Engineer: The target is a NUDIX domain-containing protein from Actinomadura.

Target sequence: MTPADAQAKPAPYTCVVDAMLILVRDGKVLLAQRQGTGYADGCWNLPSGKLEAGETVTHATVREGLEEIGVHITEDDLDFVHLCHYRNSRGEARMGVFFTARHWKGEPHNAEPHKCAQIDWFPFDALPEATYPYTAEGLAAYRRGVLFNAVGWH

Starting minibinder: MTEAQRENKRYALRILAGIIRMLKEHLEELEREGGEEARRQAEDVRHLIRVFEEIREYVMAKN

The predicted pose of the binder on its target:
């Protein structure tokens, strides 16, 4: 199946939408290492999470930034950079919406220690080996100006 | 924006249009079915439609 064929294919009814936040400082991106979640623990991921009921994607992005890393972002300072139709290793479809933030207030810190082992800044060309593929693909797309990608469907 | 990027944008918009169309058709089916389960599912589908419409606007706005 190619991305062009997806228009004729029913969207999975349970397709999850994730808001993914790319913070860049001094040429590095902020990642958080998962722990205690039961899925992809030990992998590095972007600050991110599922949309909640009735929530917009930019509201979710701001909320997750505050909840996970303690930063305050005005929604109007978010810039959409990438949309990823991601199929994980269990065959579950997700739609990842990736934003950068032009400005934020506060120093990023680990605000959810029960779900996150640590946060750190990484150069784009030296991401951790255990970077979750969803995150890695979104960061590569951001650097290349690619608006849409389908990952995990072949 | 390069020509490759413009083509990628058009492709993204086609995918989103298809998804939105399928969700709207599913919503119509749920509304005809009725009942508590169908109502609960319909609310989720309405939310997804709004979300994908918003994403479409973000894609359309990229230069």
């Amino acid at each position: 199946m190619t991305p062009a064929d997806a228009q004729a294919k029913p969207a999975p009814y349970t397709c999850v939408v994730d808001a993914m936040l790319i913070l860049v400082r001094d040429g590095k991106v902020l990642l958080a290492q998962r722990q205690g979640t039961g899925y992809a623990d030990g992998c590095w991921n972007l600050p991110s999470g599922k949309l909640e009921a009735g929530e917009t994607v930019t509201h979710a992005t701001v909320r997750e930034g505050l909840e996970e890393i303690g930063v305050h972002i005005t929604e109007d300072d978010l810039d959409f950079v990438h949309l990823c139709h991601y199929r994980n290793s269990r065959g579950e479809a997700r739609m990842g919406v990736f934003f950068t933030a032009r400005h934020w207030k506060g120093e990023p810190h680990n605000a959810e220690p029960h779900k996150c082992a640590q946060i750190d800044w990484f150069p784009f060309d030296a991401l951790p080996e255990a970077t979750y593929p969803y995150t890695a693909e979104g960061l590569a797309a951001y650097r290349r100006g690619v608006l849409f990608n389908a990952v995990g469907w072949h | 924006m390069t020509e490759a990027q413009r083509e990628n944008k058009r492709y993204a918009l086609r995918i989103l249009a298809g998804i939105i169309r399928m969700l709207k058709e599913h919503l119509e089916e749920l509304e005809r079915e009725g009942g508590e389960e169908a109502r609960r599912q319909a609310e989720d589908v309405r939310h997804l439609i709004r979300v994908f419409e918003e994403i479409r606007e973000y894609v359309m706005a990229k230069n």

Analyst: The structures and binding effects discussed here are all predicted, not measured.

Engineer: Does H47→F make a better binder than the starting design?

Analyst: No, it is predicted to be poorer. On the binder's second helix, H47 rests against target A53 and G54 and hydrogen-bonds to the backbone of E55. Phenylalanine's side chain cannot make that bond, which may matter, but this design has no reliable pose to inspect.

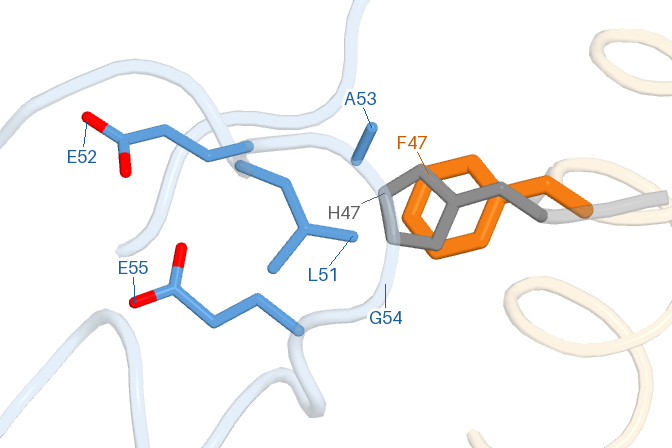
Binder H47→F beside target L51 through E55, with the old side chain gray, the new one orange and target residues blue. The close-ups each come from a single predicted structure, whose polar contacts are dashed; the text follows the consensus of the predictions, so the two can differ.

Engineer: Does A12→H/H47→Y/I55→F improve binding?

Analyst: No, it is a large predicted regression. In the starting design, binder A12 touches target F148, and binder I55 sits among target V57, L83 and V97. The three larger side chains may crowd the interface, but their placement is uncertain and none can be blamed alone.

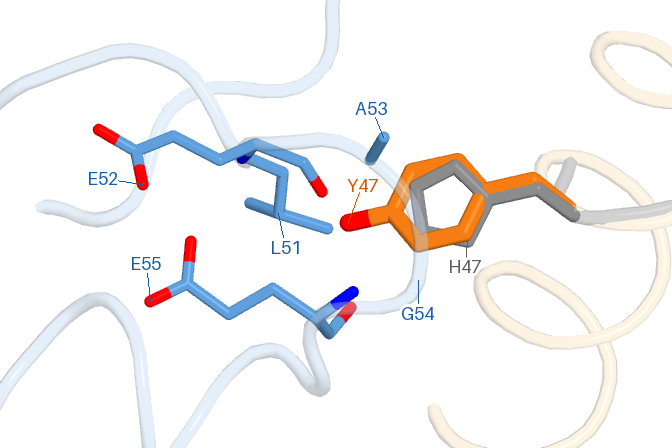
Binder H47→Y, laid onto the earlier design's pose, beside target L51 through E55.

Engineer: Does Y58→L weaken or strengthen the grip?

Analyst: It greatly strengthens the predicted grip, giving a new running best. Both side chains contact target F80 and F99, so leucine may simply fit this nonpolar patch better than a bulkier ring bearing a hydroxyl. The gain comes although binder K62 stops packing against target F80.

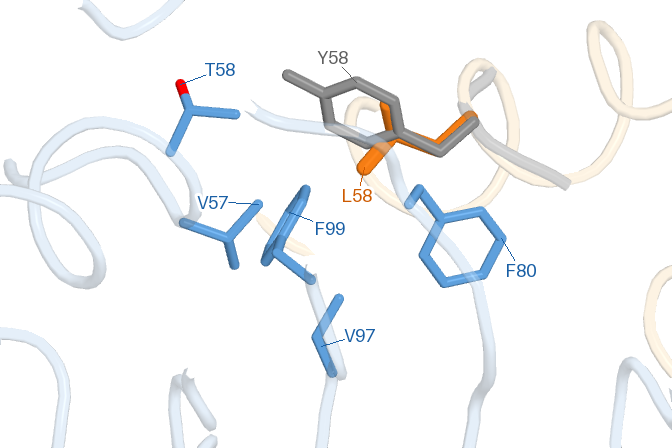
Binder Y58→L with target V57, T58, F80, V97 and F99.

Engineer: Is the E25→D/K62→E version a better binder than the running best?

Analyst: No, it is computed to be poorer. Binder position 25 makes no steady contact either way. At loop position 62, glutamate keeps target L147 and packs against F80, but loses lysine's hydrogen bond to the F80 backbone. That could contribute, though the substitutions are not separated.

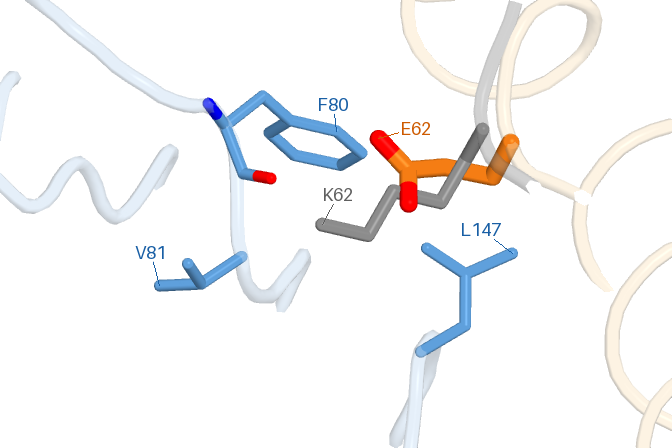
Binder K62→E with target F80, V81 and L147.

Engineer: Is I19→V/L58→V an improvement?

Analyst: No, predicted binding falls sharply, and no dependable pose emerges. Binder I19 only grazes target Y13 and M95, while binder L58 lies against target F80 and F99. Valine shortens both side chains, perhaps leaving those surfaces out of reach.

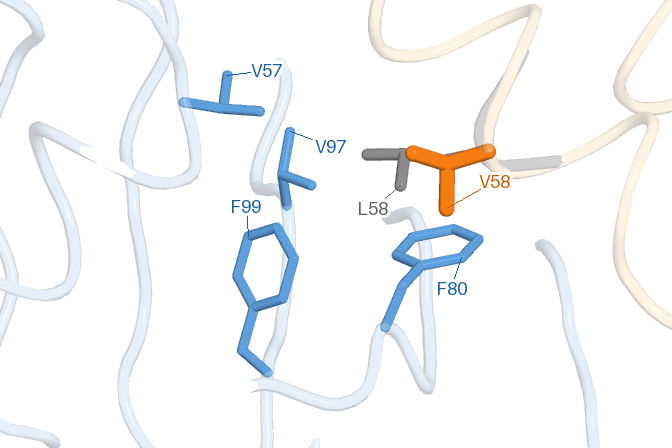
Binder L58→V, laid onto the earlier design's pose, with target V57, F80, V97 and F99.

Engineer: Does L58→T alone loosen or tighten the grip?

Analyst: It greatly loosens the modelled grip, leaving the pose unresolved. Threonine is short, polar and less comfortable in a helix, so it probably cannot replace leucine against target F80 and F99. The binder keeps L58.

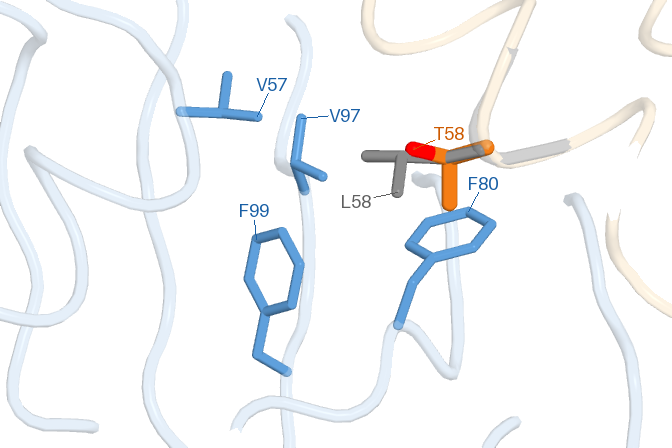
Binder L58→T, laid onto the earlier design's pose, with target V57, F80, V97 and F99.

Engineer: With L58 in the binder, does H47→F beat the running best?

Analyst: No, they are predicted to be on par. Histidine's hydrogen bonds to the target backbone at G54 and E55 disappear, while phenylalanine touches L51 and E55 as well as A53 and G54. Broader packing may offset the lost bonds. Binder I55 also loses target V57, and the substitution is not kept.

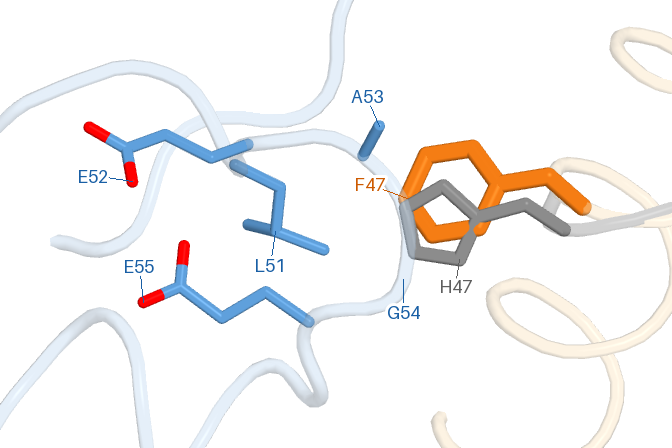
Binder H47→F with target L51, E52, A53, G54 and E55.

Engineer: Does I15→V/H26→Q improve binding?

Analyst: Yes, it is a predicted improvement and becomes the running best. On the binder's first helix, V15 retains the contact with target F148. Where H26 has no steady partner, Q26 meets target P12 and Y13 and hydrogen-bonds to the Y13 backbone. Binder E54 also gains a bond to the backbone of target T58. These added contacts plausibly help, though neither substitution is tested alone.

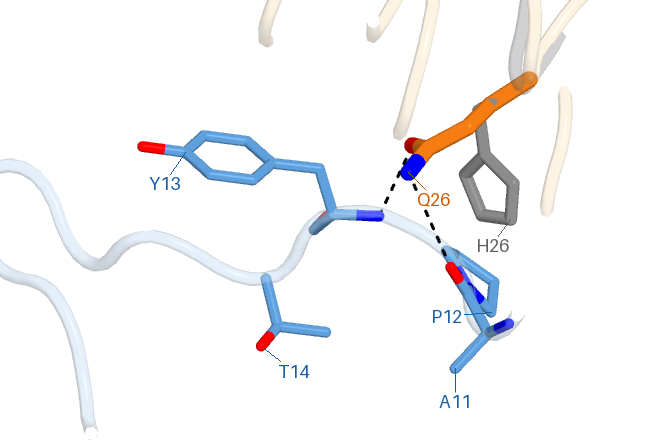
Binder H26→Q with target A11, P12, Y13 and T14.

Engineer: Does D44→E/V51→A/K62→V weaken or strengthen the grip?

Analyst: It strengthens the predicted grip, and all three carry forward. Binder position 44 has no steady contact before or after. Binder V51 packs against target V17 and L51, whereas alanine only brushes L51. Binder V62 gives up lysine's backbone bond but lies against target F80 and L147. Meanwhile, binder H47 gains contact with target L51 and a bond to the E52 backbone. Alanine, one helical turn away, may let it settle closer, but the credit belongs to the set.

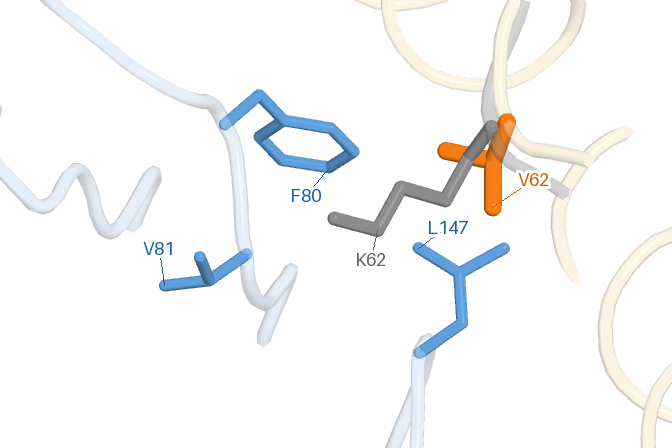
Binder K62→V with target F80, V81 and L147.

Engineer: Is the A12→I version a better binder?

Analyst: No, it is predicted to be far poorer, with no trustworthy pose. Binder A12 sits directly against target F148, where there may be too little room for a branched side chain.

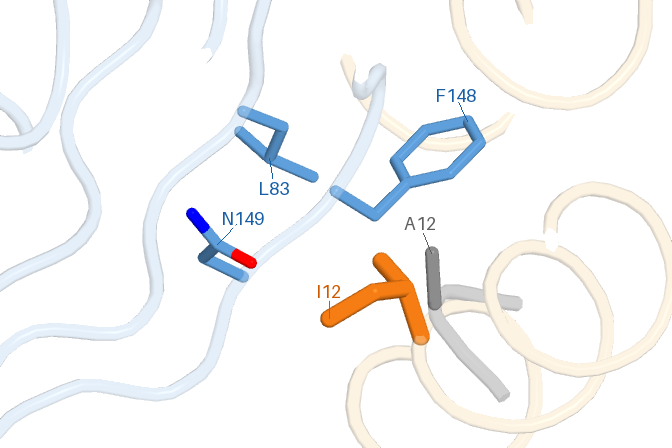
Binder A12→I with target L83, F148 and N149.

Engineer: Does H47→Y/I55→L represent an improvement?

Analyst: No, a predicted regression. Binder Y47 bonds to the backbone of target L51, replacing histidine's bonds to E52, G54 and E55. Leucine at binder position 55 trades target L83 for M95. Binder F52 also loses target V17, and binder E54 its bond to target T58, suggesting that the second helix sits less well.

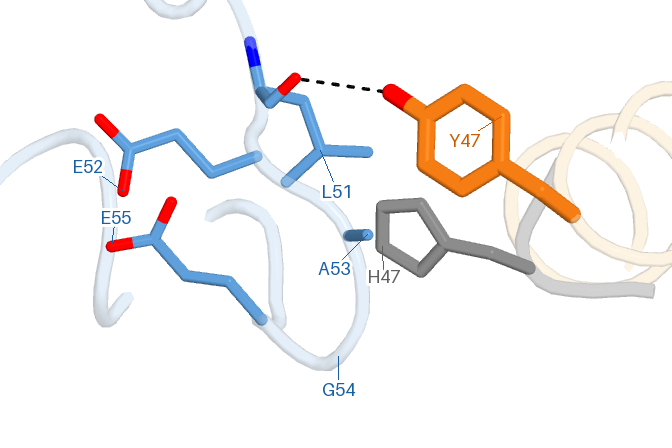
Binder H47→Y beside target L51 through E55.

Engineer: Does V15→L/M22→I/I55→L loosen or tighten the grip?

Analyst: It loosens the computed grip. Binder L15 reaches target H85 as well as F148, and binder position 22 keeps target Y13. However, binder L55 loses target L83, and the bonds to the target backbone at E55 and T58 disappear. Both designs containing I55→L lose L83, which hints that isoleucine's shape matters without isolating it.

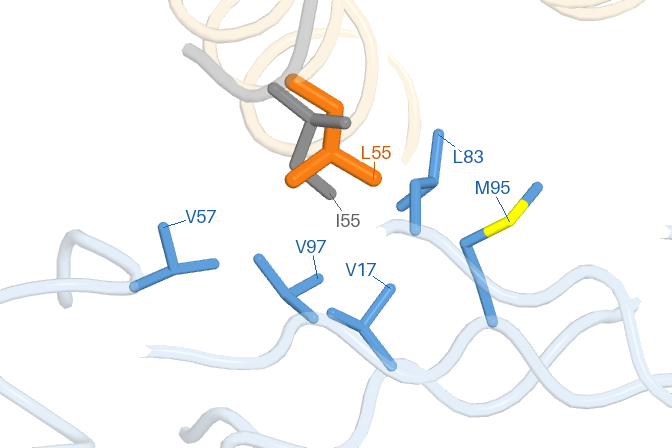
Binder I55→L with target V17, V57, L83, M95 and V97.

Engineer: Does A12→M make a better binder than the running best?

Analyst: No, it is expected to be far poorer. Methionine touches target L83 and L147 in addition to alanine's partner F148, so lost contacts do not explain this. Together with the isoleucine result, it suggests that the helix needs a small residue here to sit close.

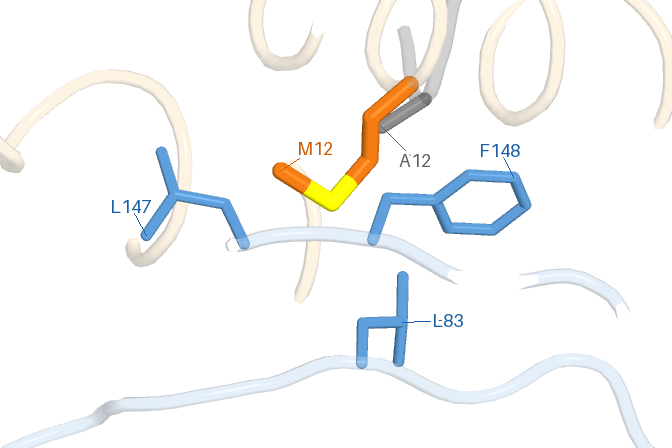
Binder A12→M with target L83, L147 and F148.

Engineer: Does L48→F improve binding?

Analyst: No, predicted binding regresses. On the binder's second helix, L48 skims target C15 and V17, and phenylalanine adds only a glancing contact with Y13. The bonds to the target backbone at E55 and T58 vanish, and binder I55 loses target V57. The ring may disturb its neighbors while gaining little itself.

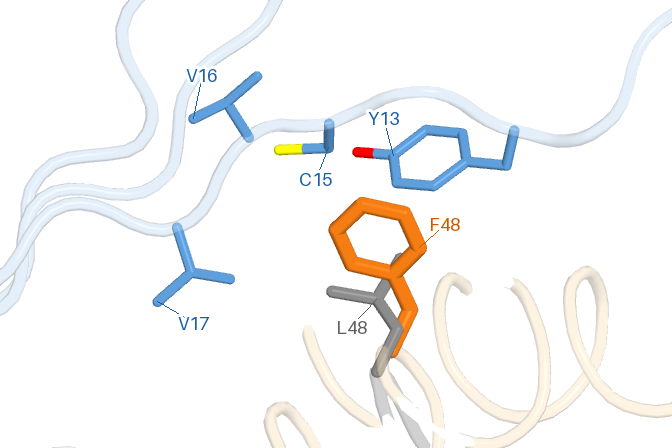
Binder L48→F with target Y13, C15, V16 and V17.

Engineer: Does N8→V weaken or strengthen the grip?

Analyst: It greatly weakens the predicted grip. Binder N8 hydrogen-bonds to the backbone of target L147 and F148. Valine still touches F148 but has no side-chain amide, so those bonds probably anchor the first helix.

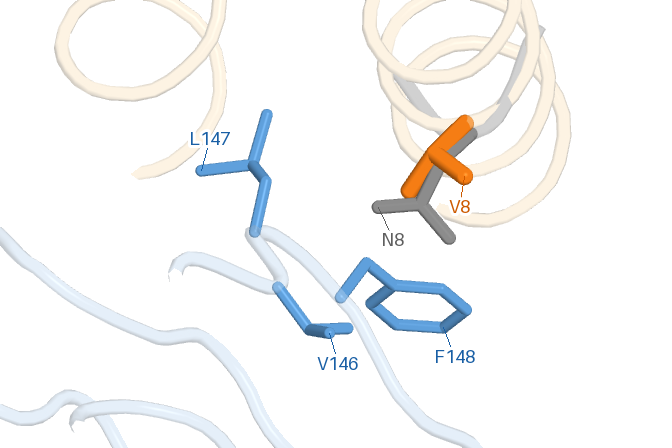
Binder N8→V with target V146, L147 and F148.

Engineer: On the present running best, does H47→F make a better binder?

Analyst: Yes, it is predicted to be better, and it is kept. Phenylalanine lies against target L51, E52 and A53, giving up histidine's backbone bonds. Binder F52, E54 and I55 also lose their links to target V17, T58 and V57, respectively, so the contacts do not readily explain the gain. This substitution is unfavorable or neutral in earlier designs, which points to its surroundings. Binder A51 may leave room for the ring, but that is an inference.

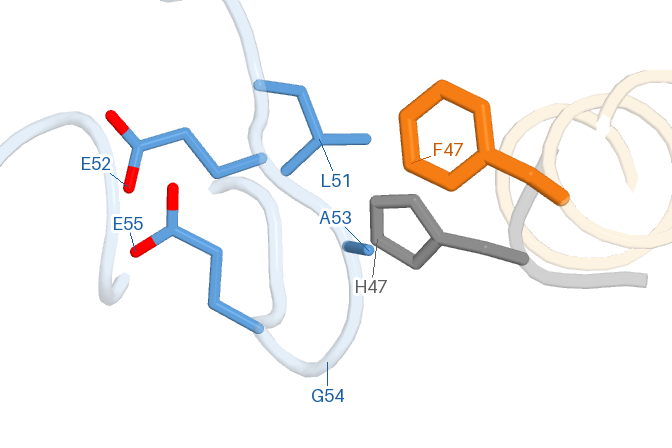
Binder H47→F beside target L51 through E55.

Engineer: Does A12→M/I55→D represent an improvement?

Analyst: No, it is a large predicted regression, with no reliable pose. In the running best, binder A12 touches target F148, and binder I55 rests against target L83 and V97. A charged aspartate probably suits that nonpolar patch poorly, but A12→M alone already brings a large predicted loss, so the aspartate's share is unknown.

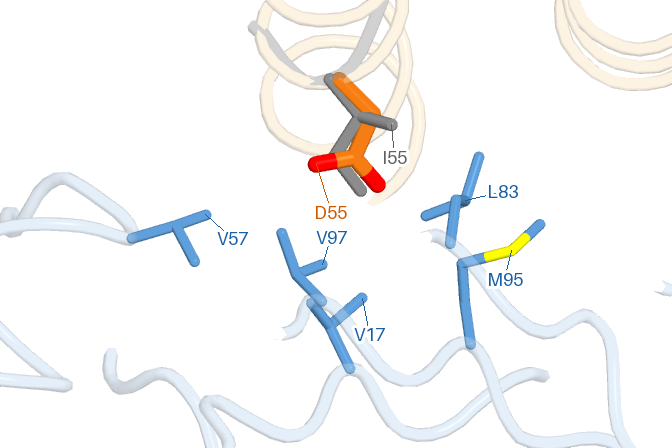
Binder I55→D, laid onto the earlier design's pose, with target V17, V57, L83, M95 and V97.

Engineer: Which design is best overall?

Analyst: The one carrying I15→V/H26→Q/D44→E/H47→F/V51→A/Y58→L/K62→V. It is predicted to bind far better than the start, with a confidently modelled interface.

Final sequence: MTEAQRENKRYALRVLAGIIRMLKEQLEELEREGGEEARRQAEEVRFLIRAFEEIRELVMAVN

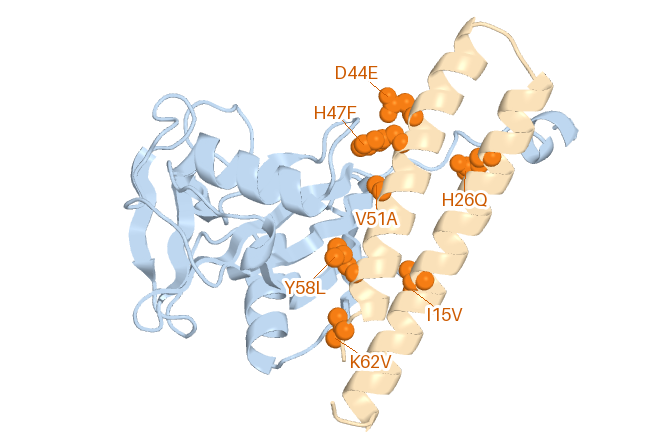
The whole final complex, with the target pale blue, the binder pale orange and side chains that differ from the start as orange spheres.

Engineer: What does this target want from a binder?

Analyst: The predictions favor closely fitted nonpolar side chains, supported by hydrogen bonds to the target backbone. On the binder's first helix, that means the amide of N8 and a small A12, joined by Y11 and V15 around target F148. Binder Q26 adds a bond to target Y13, though its benefit is seen only alongside binder V15.

On the second helix, they favor L58 against target F80 and F99 and, less certainly, I55 against target L83 and V97. Binder F47 suits target L51 through A53, but helps only with the other retained substitutions present. In the binder's loop, V62 covers target F80 and L147.

The predictions argue against bulk at binder position 12, removing the amide at 8, a short polar residue or tyrosine at 58, and phenylalanine at 48. Touching more target residues is not enough to improve predicted binding.